# Shaping a nanobody against a Fido domain

The starting design is a 119-residue nanobody set against a Fido domain-containing protein from Actinomycetes, meeting it through all three CDR loops and part of its framework. Every effect on binding described here, like every structure, is computed and not measured in a laboratory.

Target sequence: MIWTPEIIDIFRTYAAIYPEHPEVRDTGLLQSSVDRPRTTLFGTEQYPSIHDKAASILDSFCRNYSLVDGNKRCAWIAVELIYFRNLGAIWVAGDVAAYDLVIRASDSHLDVSDIAHDLRAGFSQTQS

Starting nanobody: QVQLVESGGGLVQAGGSLRLSCAASGYIYIFYAMGWYRQAPGKERELVAGILIYTDVPYYADSVKGRFTISRDNAKNTVYLQMNSLKPEDTAVYYCAAKERRRSSVDYWGQGTQVTVSS

Co-folded model of the target and the binder:
Amino acid sequence: MIWTPEIIDIFRTYAAIYPEHPEVRDTGLLQSSVDRPRTTLFGTEQYPSIHDKAASILDSFCRNYSLVDGNKRCAWIAVELIYFRNLGAIWVAGDVAAYDLVIRASDSHLDVSDIAHDLRAGFSQTQS
Amino acid sequence: QVQLVESGGGLVQAGGSLRLSCAASGYIYIFYAMGWYRQAPGKERELVAGILIYTDVPYYADSVKGRFTISRDNAKNTVYLQMNSLKPEDTAVYYCAAKERRRSSVDYWGQGTQVTVSS
Repeated sequence: MIWTPEIIDIFRTYAAIYPEHPEVRDTGLLQSSVDRPRTTLFGTEQYPSIHDKAASILDSFCRNYSLVDGNKRCAWIAVELIYFRNLGAIWVAGDVAAYDLVIRASDSHLDVSDIAHDLRAGFSQTQS
Repeated sequence: QVQLVESGGGLVQAGGSLRLSCAASGYIYIFYAMGWYRQAPGKERELVAGILIYTDVPYYADSVKGRFTISRDNAKNTVYLQMNSLKPEDTAVYYCAAKERRRSSVDYWGQGTQVTVSS
């Protein structure tokens, strides 16, 4: 079973990295964003792979504006937690590529499959 | 200059336990993640276990789940690998590794410590 984060996992990580706390704008949208990777329709997972799950939560956080501030930071935290906890993988494509991907994911022209492809390309287990 | 120093390797009988330590010096509180790799003769180096430094979120390879536990002591800037129920297949050189958040690859490697598990 693929692990995905809860709100507490994301906010605990946020608090470890940043001095401020996220202010919640809409708790329903926040929970919906966190739940998206576990979505099933007629018993079928809509986001079956780790890459699809990470892409879906990134997409939802970037689009839903469930927080007053820090939506993109929480989106990226959730992605990093998914890849590390399930694969021991970390982002290796550099900060500029990560920022660019998050900005493009906020754009209405990228779908979840496009995001998943780019995430897969940028995450790796630590090299030797 | 960051240095990673492993200790705790050795020879142990199958079913036994060892605890590896990796002490980091130089840049305290700069690591994003630390972990343990191993390499047996003729095999590629593989990630065994890792830990995110800020949150203590662990990763384990399937071959060691339930037997190995990664942990850290923030006060000592040290990461541990508790290895229980050891098997001959666990025989390898074990390397500590660390990554800074702002870098694109594993930034630091230890010298390695030999673990040998006899029948």

Residues are numbered sequentially along each chain, without an antibody numbering scheme. In CDR2, binder Leu52, Val57 and Tyr59 cover target residues Phe84 to Gly88, while Tyr54 and Thr55 rest on target Ala16 and Thr13. Binder Tyr32 in CDR1 hydrogen-bonds to target Glu80, and Arg101 in CDR3 forms a salt bridge with it. Binder Lys99 lies against target Ile90, and framework Tyr37 hydrogen-bonds to target Thr126. This design is the first lead, and each variant is built on and compared with the current lead.

## Around target Glu80, Phe84 and Ile90

Would Y32D/G50L/Y54D/Y59R disrupt binding to the target?

Result: Yes, predicted binding is severely disrupted, and the nanobody has no reliable placement. Asp32 would put a negative charge beside target Glu80, Leu50 adds bulk where glycine just grazes target Phe84, and Asp54 and Arg59 swap packed rings for charges. Any of these could be responsible.

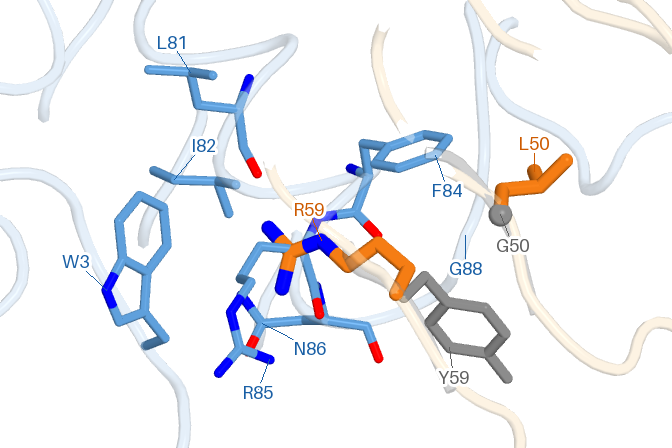
Y59R and G50L are overlaid on the earlier pose near target Phe84, Arg85 and Asn86, with old side chains gray, new ones orange and target residues blue. Each close-up shows one of several predicted models, with close polar atoms joined by dashes; the text counts only contacts that most of the models share.

Does Y32N/Y59W/R101N/S104M bind more tightly or more loosely than the current lead?

Result: Far more loosely, by prediction, again without a trustworthy pose. Binder Tyr32 and Arg101, both partners of target Glu80, become short, neutral asparagines, and tryptophan may not fit where Tyr59 lies. Met104 replaces a serine that only brushes target Val92. Their separate effects are unknown.

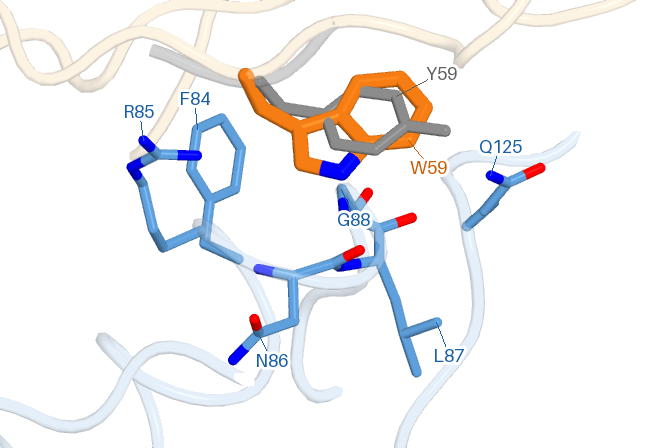
Y59W is overlaid on the earlier pose beside target Phe84 to Gly88 and Gln125.

What does P58T/D107N do to binding?

Result: It enhances predicted binding, and both replacements enter the current lead. Binder Thr58 skims target Phe84 and Arg85 just as proline does, and neither Asp107 nor Asn107 holds a steady contact. These contacts do not explain the gain, though a freer backbone or one less negative charge might contribute.

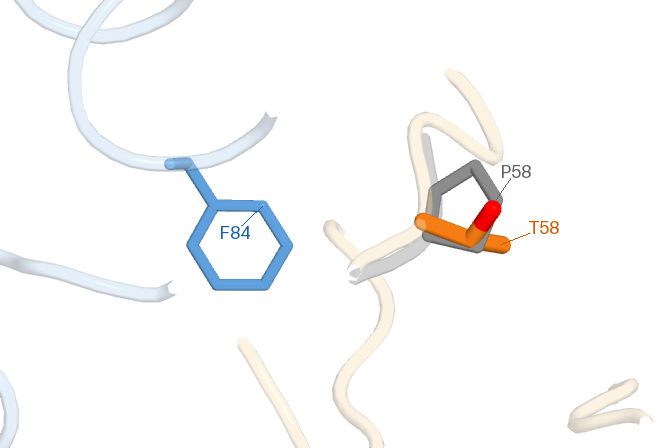
P58T is shown beside target Phe84.

In which direction, if any, does K99D/S105N move binding?

Result: Sharply downward, in the prediction. Binder Asp99 still meets target Ile90 and adds Thr126, while Asn105 loses serine's faint touch on target Gln127. Binder Trp109 gains contact with target Ser128, but Tyr59 loses the hydrogen bond it makes to target Gln125 in the current lead. A carboxylate beside the nonpolar Ile90 may be costly, since it must shed water without finding a compensating charge.

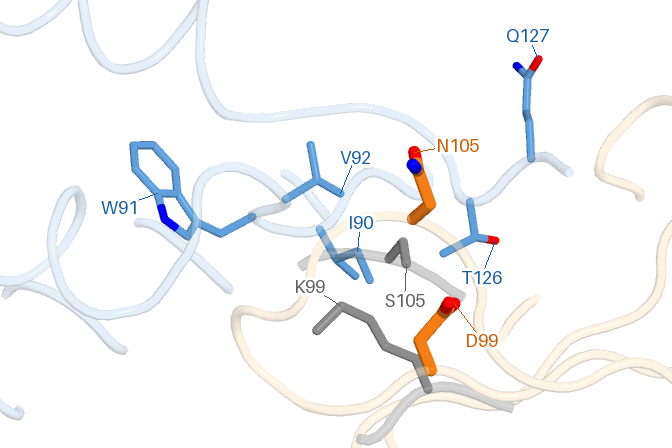
K99D and S105N are shown with target Ile90, Val92, Thr126 and Gln127.

Does T58L/Y59L make the binder stick better?

Result: No, modelled binding is much worse and the pose becomes uncertain. Binder position 58 is marginal to the interface, whereas Tyr59 spans target Phe84, Asn86, Leu87 and Gly88 and bonds to Gln125. Leucine offers neither the flat ring nor the hydroxyl. Arginine, tryptophan and leucine here all accompany large losses, suggesting a specific need for tyrosine, although none is tested alone.

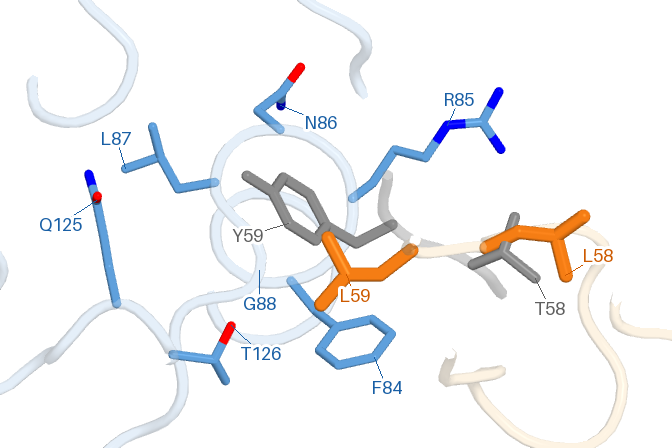
Y59L and T58L are shown against target Phe84 to Gly88 and Gln125.

Would G50F/R101H disrupt binding?

Result: Yes, the prediction deteriorates badly and gives no dependable arrangement. Binder Arg101 lies along target Ile17 and pairs with Glu80, a role that the shorter, mostly neutral histidine is ill suited to fill. Phe50 also puts a ring where glycine may be leaving room for target Phe84.

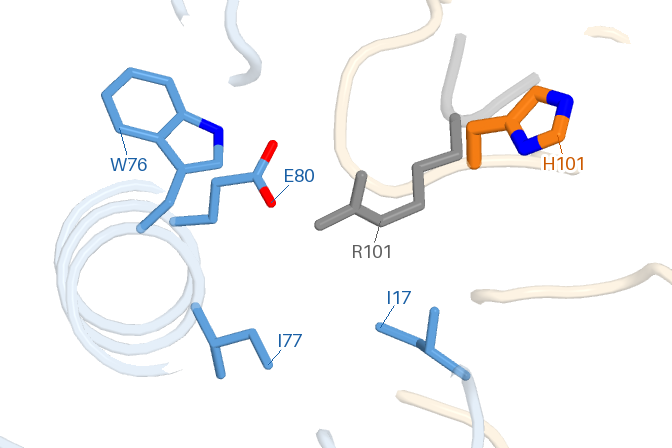
R101H is shown with target Ile17, Trp76, Ile77 and Glu80.

Is G50Y/R102N a tighter or looser binder than the current lead?

Result: It is expected to be far looser, with no settled pose. Binder Arg102 makes only glancing contact with target Asp95, so suspicion falls mainly on Tyr50. Every variant that enlarges Gly50 fares badly, consistent with crowding near target Phe84, though lost attraction to Asp95 could contribute here.

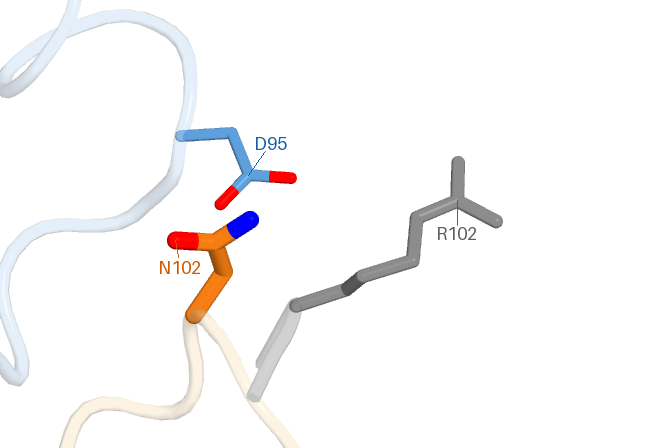
R102N is overlaid on the earlier pose near target Asp95.

## The CDR2 tip and its neighbors

How does Y54H/T55L affect binding?

Result: It impairs predicted binding. Binder Tyr54 rests on target Ala16 and Ile17 in the current lead, but histidine only grazes Ala16. Leu55 keeps the contact with target Thr13 and reaches Ile17. The salt bridge to target Glu80 passes from binder Arg101 to Arg102, and Tyr59 loses its bond to target Gln125. Extra bulk at position 55 may be displacing the nanobody.

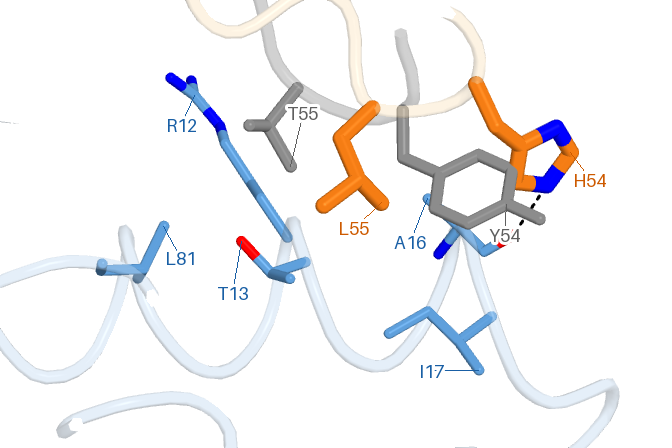
T55L and Y54H are shown with target Thr13, Ala16 and Ile17.

Which way does binding shift with L52V/Y54W?

Result: Steeply downward, as computed, and no convincing pose emerges. Valine is shorter than binder Leu52 and branches nearer the backbone, so it may cover target Phe84 poorly. Tryptophan may also be too large for the place Tyr54 occupies against target Ala16 and Ile17.

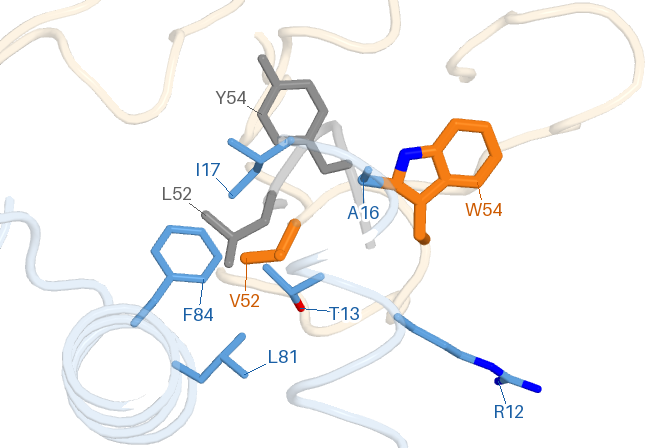
L52V and Y54W are shown with target Ala16, Ile17, Leu81 and Phe84.

Does Y54F/S105N help the binder hold on?

Result: No, predicted binding stays roughly where it is, and the current lead stands. Binder Phe54 keeps target Ala16 but not Ile17, Asn105 brushes target Val92 instead of Gln127, and Tyr37 loses a bond to the target's Gln125 backbone. The Tyr54 hydroxyl seems dispensable. Because S105N is tolerated here, K99D is the likelier cause of the earlier loss.

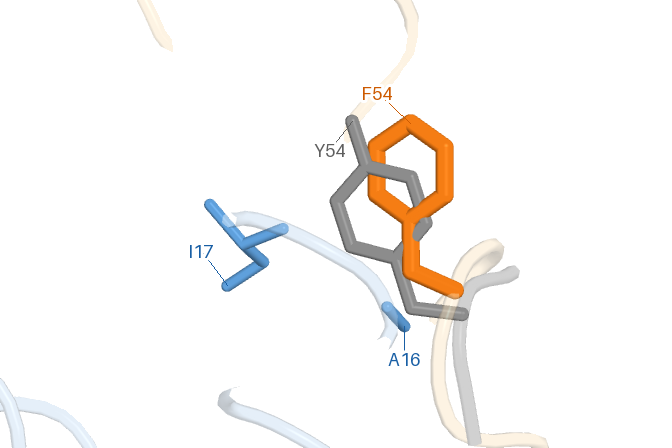
Y54F is shown beside target Ala16 and Ile17.

## Target Glu80, the helical surface and the C-terminal tail

Would Y32K/V106Q disrupt binding?

Result: No, it enhances predicted binding and becomes the current lead. Binder Tyr32, by now only skimming target Glu80, gives way to a lysine that forms a salt bridge with it, while Arg101 loses its own. Gln106 makes no steady contact, where valine brushes target Gln127. Binder Val57 gains target Leu81, Tyr37 shifts its backbone bond from target Gln125 to Thr126, and Tyr59 releases Gln125. Lysine's charge is the likeliest benefit, which fits the poor showing of variants with Asp32 or Asn32.

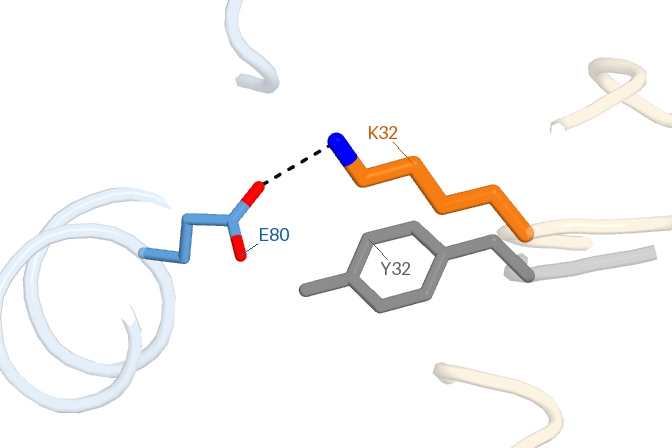
Y32K is shown with target Glu80.

Does Y54A/T55G/V57M/K99A bind more tightly or more loosely?

Result: More tightly, the prediction says, and all four replacements join the current lead. Binder Met57 keeps valine's contacts with target Leu81 and Arg85 and extends to Trp3. Ala54 retains target Ile17 but not Ala16, Gly55 lightly meets target Arg12, Thr13 and Ala16, and Ala99 eases off target Ile90. Binder Tyr37 and Asn107 gain hydrogen bonds to target Thr126. Smaller side chains may let the nanobody settle while methionine fills a nonpolar patch, but no single replacement can be credited.

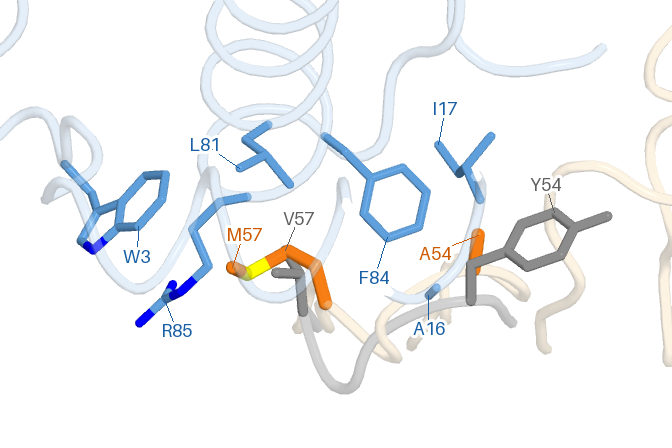
V57M and Y54A are shown with target Trp3, Ile17, Leu81 and Arg85.

What effect does S104G/S105G have?

Result: It leaves modelled binding essentially unchanged and is not kept. Binder Ser104 has no steady partner and Ser105 only faint ones, and the glycines merely skim the target around Trp91 and Val92. Binder Tyr37 loses its bond to the target's Thr126 backbone. Neither serine appears to contribute much.

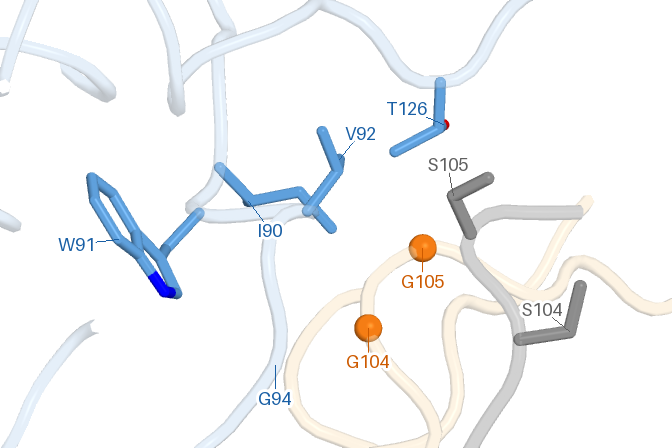
S105G and S104G are shown near target Ile90, Trp91, Val92 and Thr126.

In which direction does G55N/N107L take binding?

Result: Downward: predicted binding deteriorates. Binder Asn55 gains a hydrogen bond to target Thr13. However, Asn107 bonds to target Thr126 and pairs backbone to backbone with Gln127, and leucine keeps only slight contact there. Binder Tyr37 trades its Thr126 bonds for one to the target's Gln125 backbone, and Trp109 leaves target Ser128. The weakened hold on the tail probably matters, though filling position 55 may also cost something.

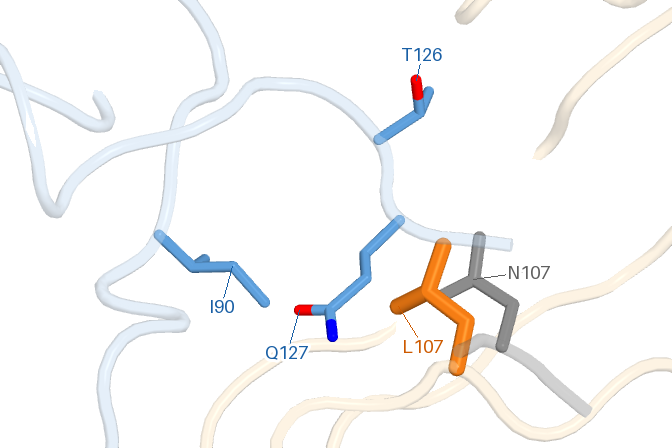
N107L is shown with target Ile90, Thr126 and Gln127.

Does Y29S/S104G make the binder stick better?

Result: No, expected binding is about the same, so the current lead remains. Neither binder position steadily contacts the target before or after replacement. Binder Tyr37 and Asn107 each lose a hydrogen bond to target Thr126, suggesting that individual bonds there can be spared.

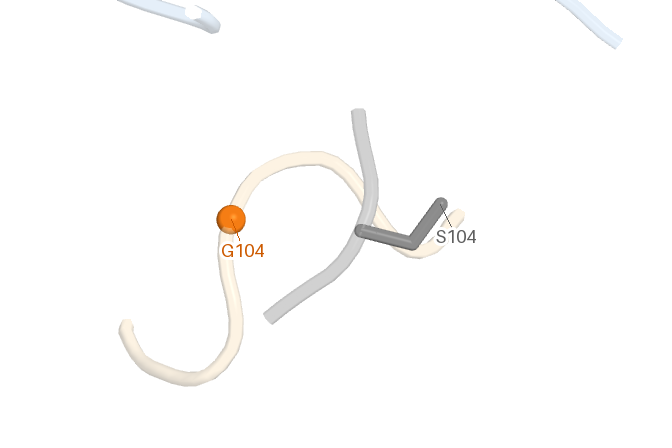
S104G is shown with no target residue close enough to be drawn.

Would L52I/G55R disrupt binding?

Result: Yes, predicted binding is heavily disrupted. Binder Arg55 forms a salt bridge with target Asp9 and bonds to its backbone, but also approaches the positively charged target Arg12. Ile52 still meets target Phe84, yet binder Tyr59 loses that residue and Ala54 loses target Ile17. Repulsion and bulk at position 55 may outweigh the new bonds, or isoleucine, branched like valine, may fit poorly at 52.

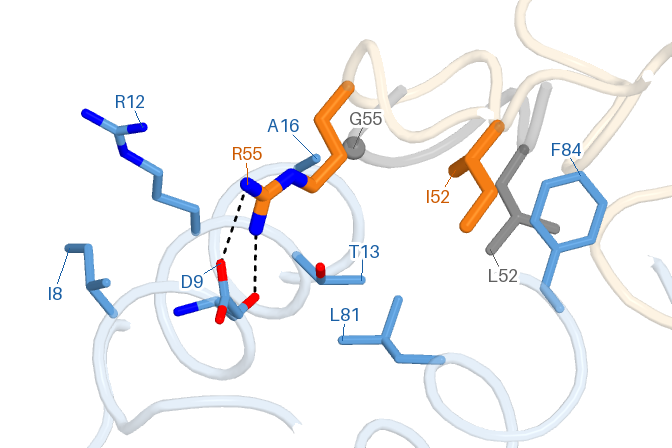
G55R and L52I are shown with target Asp9, Arg12, Thr13 and Phe84.

## The interface as a whole

The best design carries Y32K/Y54A/T55G/V57M/P58T/K99A/V106Q/D107N. It is predicted to bind far better than the start, with a confidently modelled interface.

Final nanobody: QVQLVESGGGLVQAGGSLRLSCAASGYIYIFKAMGWYRQAPGKERELVAGILIAGDMTYYADSVKGRFTISRDNAKNTVYLQMNSLKPEDTAVYYCAAAERRRSSQNYWGQGTQVTVSS

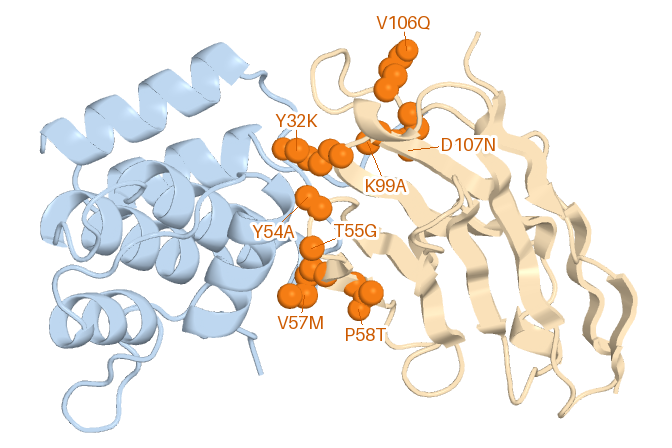
The whole final complex is shown with the target pale blue, the binder pale orange and side chains that differ from the start as orange spheres.

The predictions favor nonpolar cover for target Phe84 and its surroundings: binder Ala33 and Leu52 on the ring, Tyr59 stretching from it to Gly88, and Met57 reaching Trp3, Leu81 and Arg85. They favor a long, positive side chain at binder position 32 to pair with target Glu80. Along the target's tail, they favor hydrogen bonding from binder Tyr37 and Asn107, flanked by packing from Leu47 and Trp109. Small residues suit binder positions 54, 55 and 99, while 29, 104 and 105 appear tolerant.

Although these inferences come from combined replacements, the predictions argue against enlarging binder Gly50 or Gly55, putting valine or isoleucine at 52, replacing Tyr59, shortening Arg101, or placing an acid at 32 or 99. A new hydrogen bond or salt bridge seems worth having only if the surrounding packing survives.